The target is a bacterial cytokinin riboside 5'-monophosphate phosphoribohydrolase. The site considered here lies toward its C-terminus and comprises helices, a short strand and the adjoining loops.

Target sequence: MTVIRSVCVFCGSRVGENPEFRAAARRLGELLATHNLRLVYGGGSIGLMGVLADAVLANGGEVHGVIPRFLDRIEVGHRRVTSLDVVESMHERKAAMFEMADAFIVLPGGLGTLDETIEIVTWRQLGLHDKPIIVVDHKGYWEPLLALVDHTVREGFAGKSTRELFHVVSDVRSVLPALKVAAEDASGKAAPAKVL

Starting design, a 77-residue helical minibinder: SIVAVQRRGLREFQRKAAAVIRRTQRALARAGGEEADALREEVRLLKEYARDKTRALRKNIRPQQAWDRRKSGLGRQ

Modelled complex:
Amino acid sequence: MTVIRSVCVFCGSRVGENPEFRAAARRLGELLATHNLRLVYGGGSIGLMGVLADAVLANGGEVHGVIPRFLDRIEVGHRRVTSLDVVESMHERKAAMFEMADAFIVLPGGLGTLDETIEIVTWRQLGLHDKPIIVVDHKGYWEPLLALVDHTVREGFAGKSTRELFHVVSDVRSVLPALKVAAEDASGKAAPAKVL
Amino acid sequence: SIVAVQRRGLREFQRKAAAVIRRTQRALARAGGEEADALREEVRLLKEYARDKTRALRKNIRPQQAWDRRKSGLGRQ
């Protein structure tokens, strides 16, 4: 599949200490909407999740949220998104988001974001999907994760090509360029990769 | 070997990035107005991404090479 119409974003239920995290989430939301990419996300209205969803909506884009019932009050389910699915477990949330997405984008976040990120990277490692995964290492936020991944390779617990399972960018402006390159046929033939 | 896998990954990335840049430049040549402005910015961002990732990939190859030399027994102490 070389056409990306829907992207899943994993990001924090908090905004973090650096105001640039919020600005990055807002900018990504604007970019998704103006390029007609549907947002799939965790369905919360707080933190970076809320900033991202609000930015997509404010720019006329489509937003599909998936929130477990037990987190609906904690993450404050976003009632103004295009559609919101209430599911019964984190497993169902992740499965639904994975099925709806053509690609994954990782913004700053906490343990929930990390859990989601590691799972989809592991699923790609196991050959369960071949969808692009873009990690936005904004201001070095994800450098500790990248170092940990490299450490597992160095110590022989992960394969030598593990860093090829995802793509790292330092700025949300590079997300769409990265998706276009990731969708390109590596055999070098002019198979059209239509991103948007 | 790790070095061989990493070199293959770098070449693959460079080929894909070049193909996308060329395709975008051809679209820009046929565009006007706001579409041309958007495509011009896209080309700029693609080139920036390609440069940055190429640098990152080459850096990973070099540190692994140095580590491999140390594994040859120089640091058994």

All structures are predictions, and every change in binding comes from a computational assessment of them, not from measurement. Each candidate is made from, and compared with, the best design so far, called the baseline.

Bearing the A17P mutation, the binder is predicted to bind the target less strongly. Neither this candidate nor the starting design docks reliably, so contacts cannot explain the decline. Proline lacks a backbone amide hydrogen and probably disturbs helix 1.

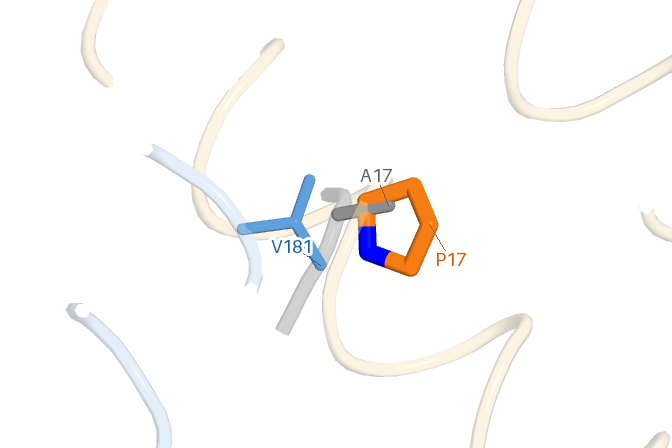
A17P near target V181, with the old side chain in gray, the new one in orange and the target in blue. Throughout, dashed lines are the polar contacts of just the one model drawn; the discussion ignores those that don't recur across predictions.

As a result of V5I and A19L, predicted affinity roughly holds. Both mutations enlarge nonpolar side chains in helix 1, but the binder still has no well-defined position on the target. The starting design remains the baseline.

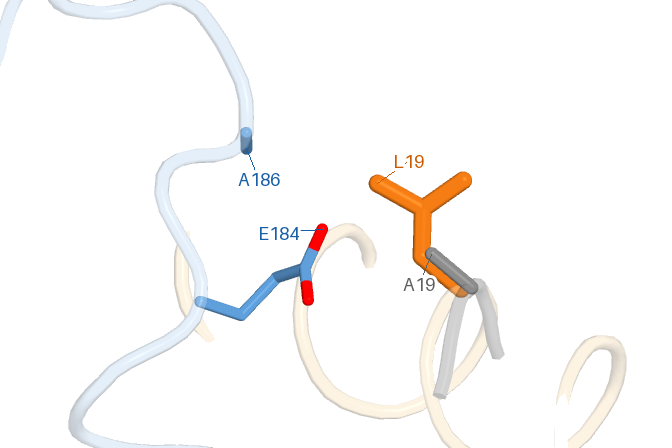
A19L with target E184 and A186.

Relative to the baseline, E12K makes the modelled interaction much stronger. The binder now docks reliably through both helices, although K12, in helix 1, has no persistent target contact. The charge reversal may suit the nearby acidic target residues E184 and D185, but no direct interaction accounts for the gain. E12K is carried forward.

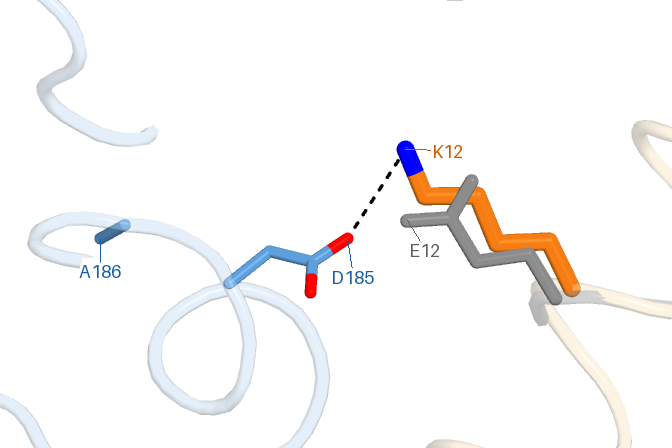
E12K with target D185 and A186.

With F13I and L45K, the binder is expected to bind far less strongly, and its docking becomes uncertain. In the baseline, F13 in helix 1 rests against target V181, while L45 in helix 2 grazes target R173 and P177. Losing the aromatic ring or placing a positive charge near R173 could each be responsible.

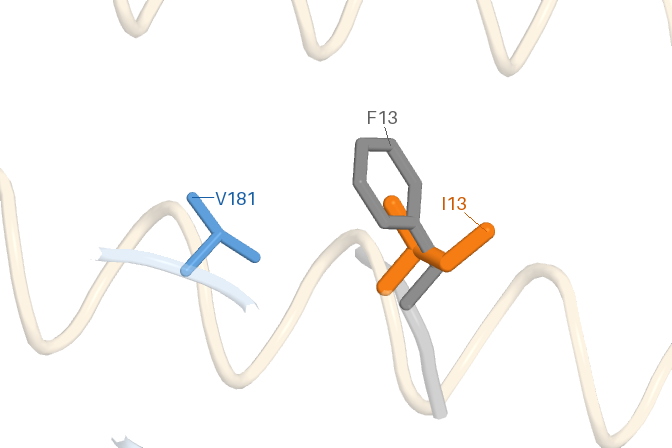
F13I with target V181, the candidate superimposed on the earlier pose.

Following I2Q and V20N, computed affinity decreases sharply, and no dependable binding mode remains. Both positions are in helix 1, where I2 lies against target K160 and V20 against target K180, V181 and E184. Polar amides probably match the nonpolar parts of those side chains poorly, although the two effects cannot be separated.

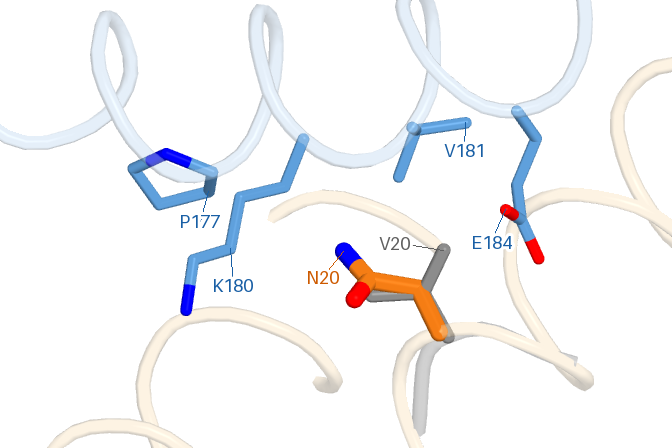
V20N with target P177, K180, V181 and E184, the candidate superimposed on the earlier pose.

Compared with the baseline, L45I weakens the predicted interaction. Isoleucine exchanges light contact with target R173 and P177 for firmer contact with P177 alone, and binder Y49 gains contact with target S174. These changes do not explain the loss, which may reflect the lower helix propensity of a β-branched residue.

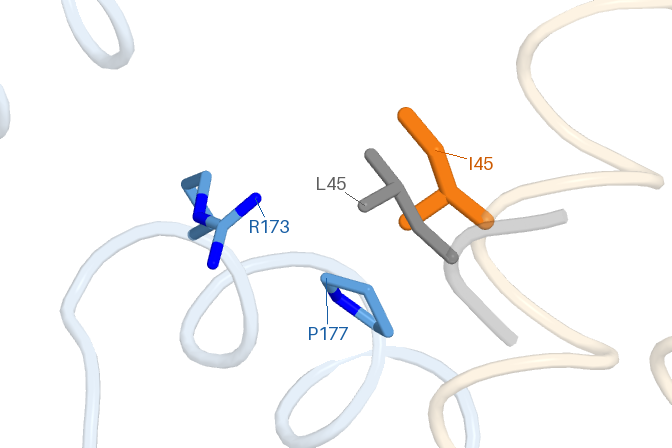
L45I with target R173 and P177.

Carrying A19H and L45Y, the binder is predicted to bind much less strongly. The original residues only brush the target, A19 at E184 and L45 at R173 and P177, and the candidate cannot be placed reliably. Bulky rings may fit poorly at one or both of these peripheral positions.

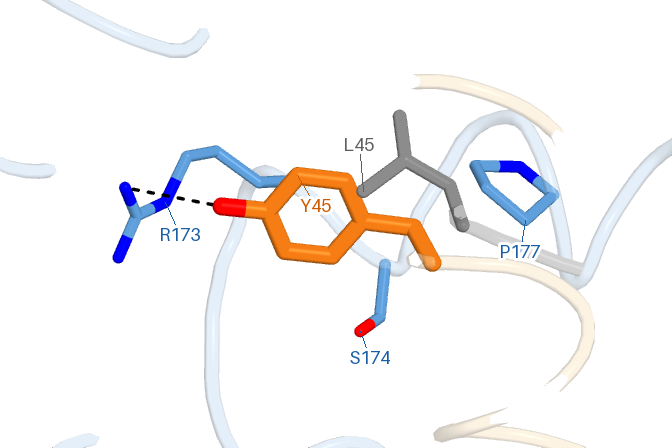
L45Y with target R173, S174 and P177.

As a result of V5A and K12D, modelled affinity decreases. Alanine loses the contacts of V5 with target K160 and S161, and binder K16 leaves target V181. D12, like K12, has no lasting contact. Reduced packing and the restored negative charge may both contribute, but the binder still docks, so an acid at position 12 does not by itself prevent docking.

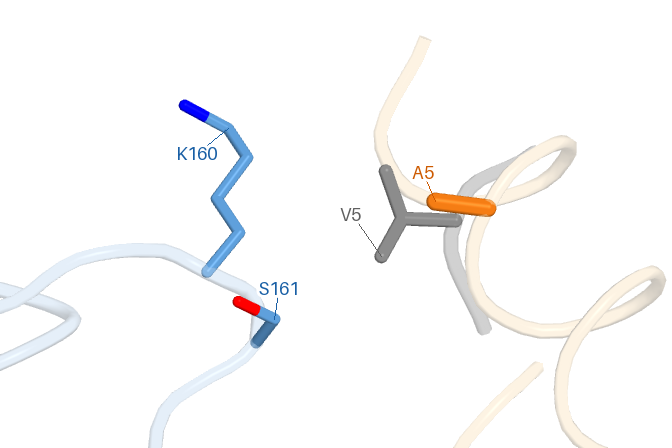
V5A with target K160 and S161.

Relative to the baseline, K53T makes the computed interaction far weaker. K53, in helix 2, hydrogen-bonds to H167 on the target strand, whereas the threonine candidate has no settled pose. The short, β-branched side chain gives up reach, charge and helix propensity, any of which could matter.

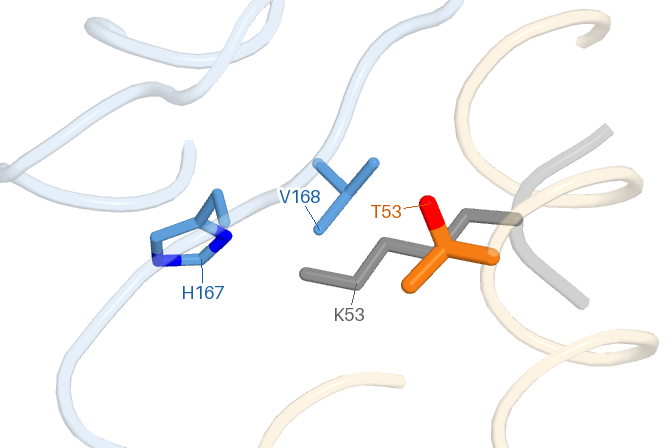
K53T with target H167 and V168.

Bearing A17V and R23L in helix 1, the binder is expected to bind less strongly. Position 17 stays against target V181, but leucine replaces the salt bridge to target E184 with a marginal contact. Binder F13 and K16 also lose target V181, and binder V5 loses target K160, while binder Y49 gains target S174. Both the missing ion pair and crowding by valine are plausible causes.

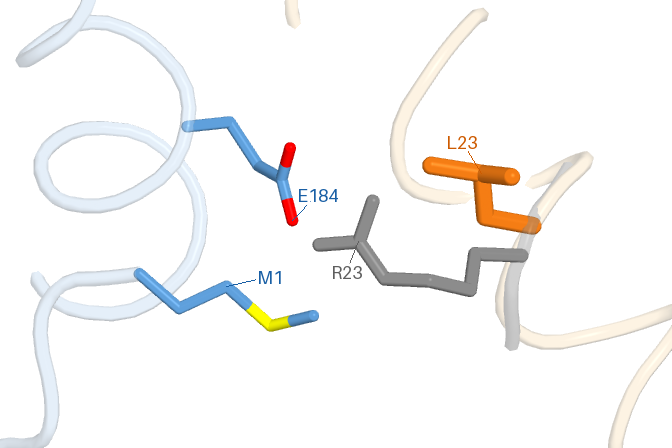
R23L with target M1 and E184.

With F13R, predicted affinity decreases. Arginine leaves target V181 to contact target H167 and hydrogen-bond to the backbone of target F166, and the binder shifts. Binder I2 reaches target V153, binder D52 hydrogen-bonds to target S170, and binder K53 switches from H167 to the backbone of target V168. Binder K16 also loses V181, suggesting that the new contacts do not repay the lost packing around this valine.

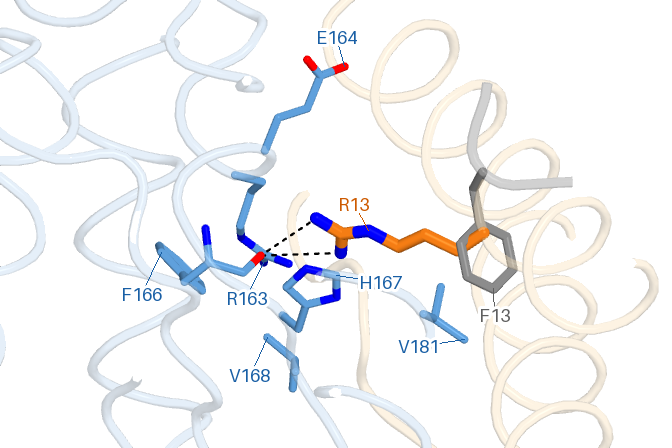
F13R with target R163, E164, F166, H167, V168 and V181.

Against the baseline, K53H makes the modelled interaction much weaker. Reliable docking disappears, and with it the hydrogen bond to target H167. Histidine, like threonine, is shorter than lysine and is largely uncharged, which suggests that this position favors a long, positive side chain.

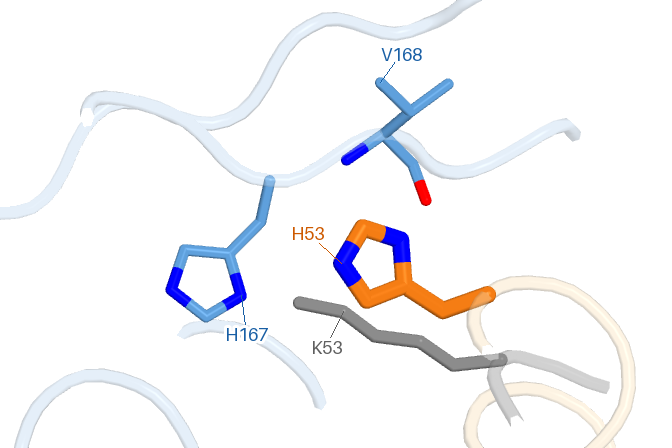
K53H with target H167 and V168.

Carrying R23F, the binder is predicted to bind less strongly. The ring lies against target P192 but cannot form the salt bridge to target E184. Because this mutation is made alone, it supports the inference that the ion pair is worth more here than a nonpolar contact.

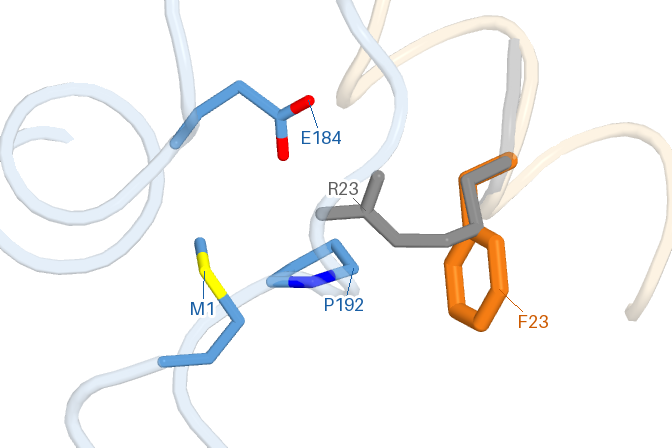
R23F with target M1, E184 and P192.

As a result of K12W and L45K, computed affinity falls steeply, and the pose becomes uncertain. K12 has no persistent contact to lose, while L45 sits lightly against target R173 and P177. Both candidates containing L45K fare very poorly, which is consistent with repulsion from R173, but neither isolates that mutation.

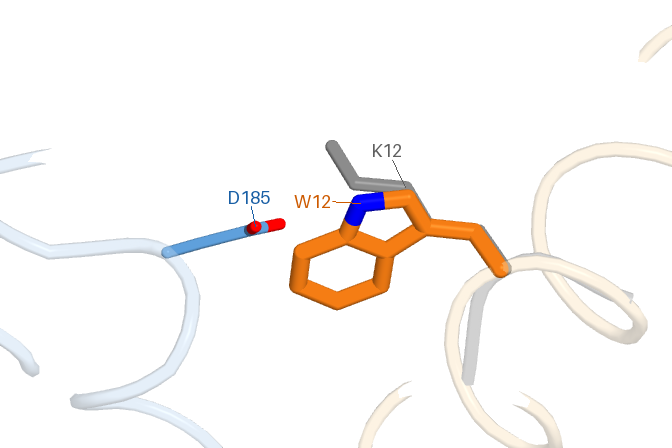
K12W with target D185, the candidate superimposed on the earlier pose.

Relative to the baseline, F13W weakens the predicted interaction. Tryptophan keeps the contact with target V181, and binder I2 gains target V153 and R154. However, binder Y49 loses V181, and binder K53 loses its hydrogen bond to target H167. The larger ring may displace its neighbors, leaving phenylalanine the better fit.

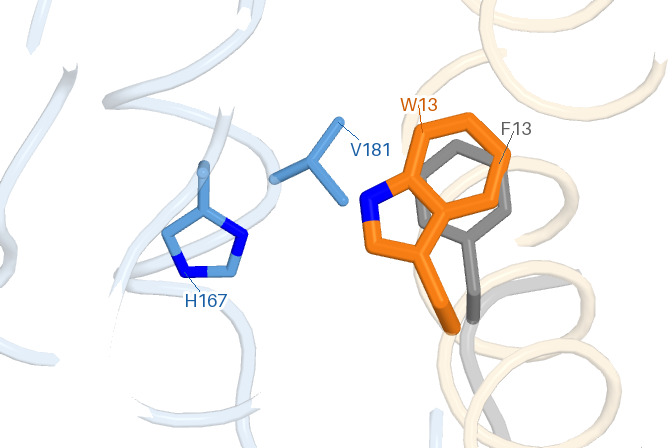
F13W with target H167 and V181.

Bearing W67Y, the binder is expected to bind more strongly. W67, in helix 2, has no stable target contact, whereas tyrosine lies against target R154. Binder I2 also gains target V153, and binder Y49 gains target S174. Aromatic rings pair well with arginine, and the smaller ring may settle against it more easily. W67Y joins E12K in the baseline.

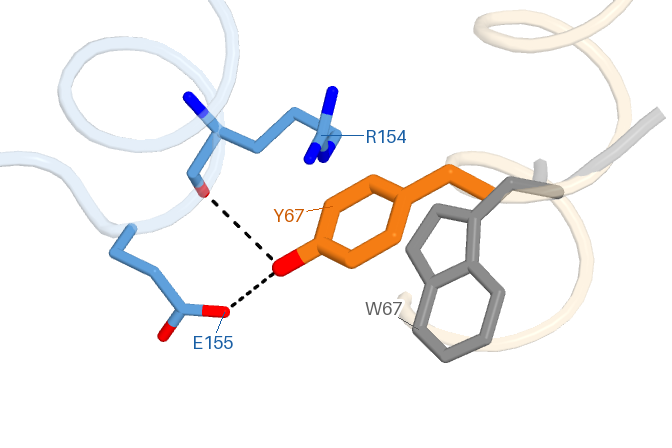
W67Y with target R154 and E155, the earlier binder superimposed on the new pose.

Following G9Q and L46M, modelled affinity decreases greatly, and docking is no longer reliable. In the baseline, G9 in helix 1 just reaches target E164, and L46 in helix 2 rests on target P177. Glutamine may need more room than is available, or flexible methionine may cover the proline less well.

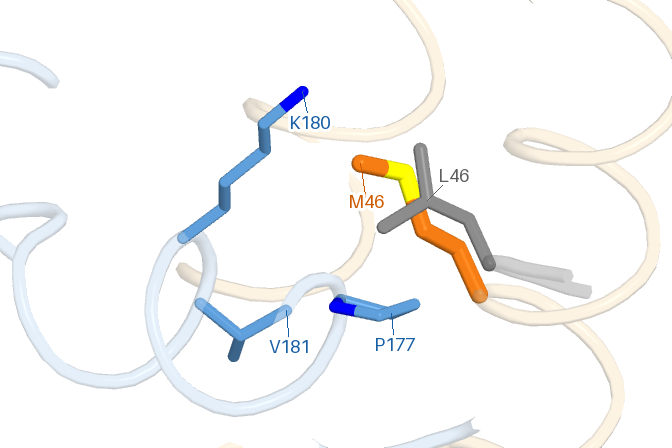
L46M with target P177, K180 and V181.

Compared with the baseline, N60D and P63E make the predicted interaction much stronger. In helix 2, N60 only skims target D150 and R163, whereas D60 forms a salt bridge with R163. E63 lightly touches target R154, where P63 has no lasting contact, and removing proline may also regularize the helix. Binder I2 gains R154, while binder K53 loses its hydrogen bond to target H167, so that bond appears dispensable in this design. The two contributions cannot be separated, and both mutations are retained.

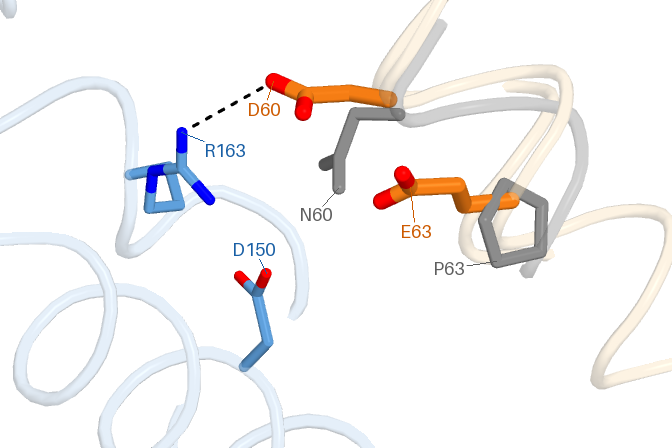
N60D and P63E with target D150 and R163.

The best design overall carries E12K, N60D, P63E and W67Y. Its interface is modelled with confidence, and it is predicted to bind far more strongly than the starting design.

Final sequence: SIVAVQRRGLRKFQRKAAAVIRRTQRALARAGGEEADALREEVRLLKEYARDKTRALRKDIREQQAYDRRKSGLGRQ

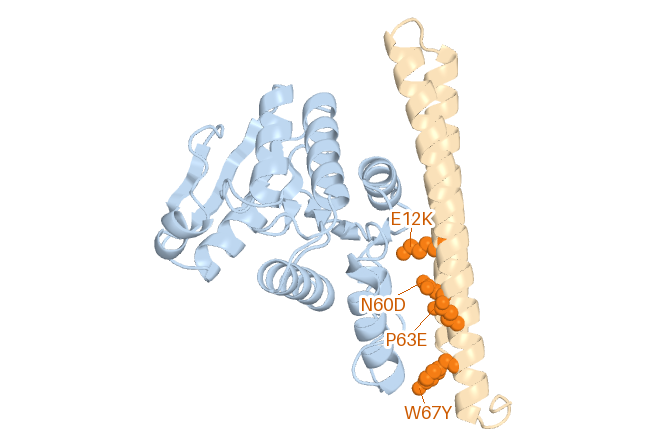
The final complex, with the target in pale blue, the binder in pale orange and the side chains that differ from the start as orange spheres.

The predictions favor a binder that covers target P177 and V181 with closely fitted nonpolar and aromatic side chains, here F13, A17, V20, L46 and Y49, with K16 alongside. A second patch sets binder I2 and V5 against the target loop at K160 and S161, while binder I2, Q64 and Y67 gather around target R154. Complementary charges border these patches: binder R23 pairs with target E184, and binder E42, E48 and D60 pair with target K180, R173 and R163, respectively. Lysine is favored at binder positions 12 and 53, although the final contacts do not explain why.

The predictions disfavor proline at binder position 17, arginine or tryptophan at 13, a nonpolar residue at 23, isoleucine at 45 and shorter, neutral side chains at 53. Evidence from paired mutations, which is less certain, also argues against polar residues at 2 and 20, a positive charge or bulky ring at 45, and changes to G9 and L46.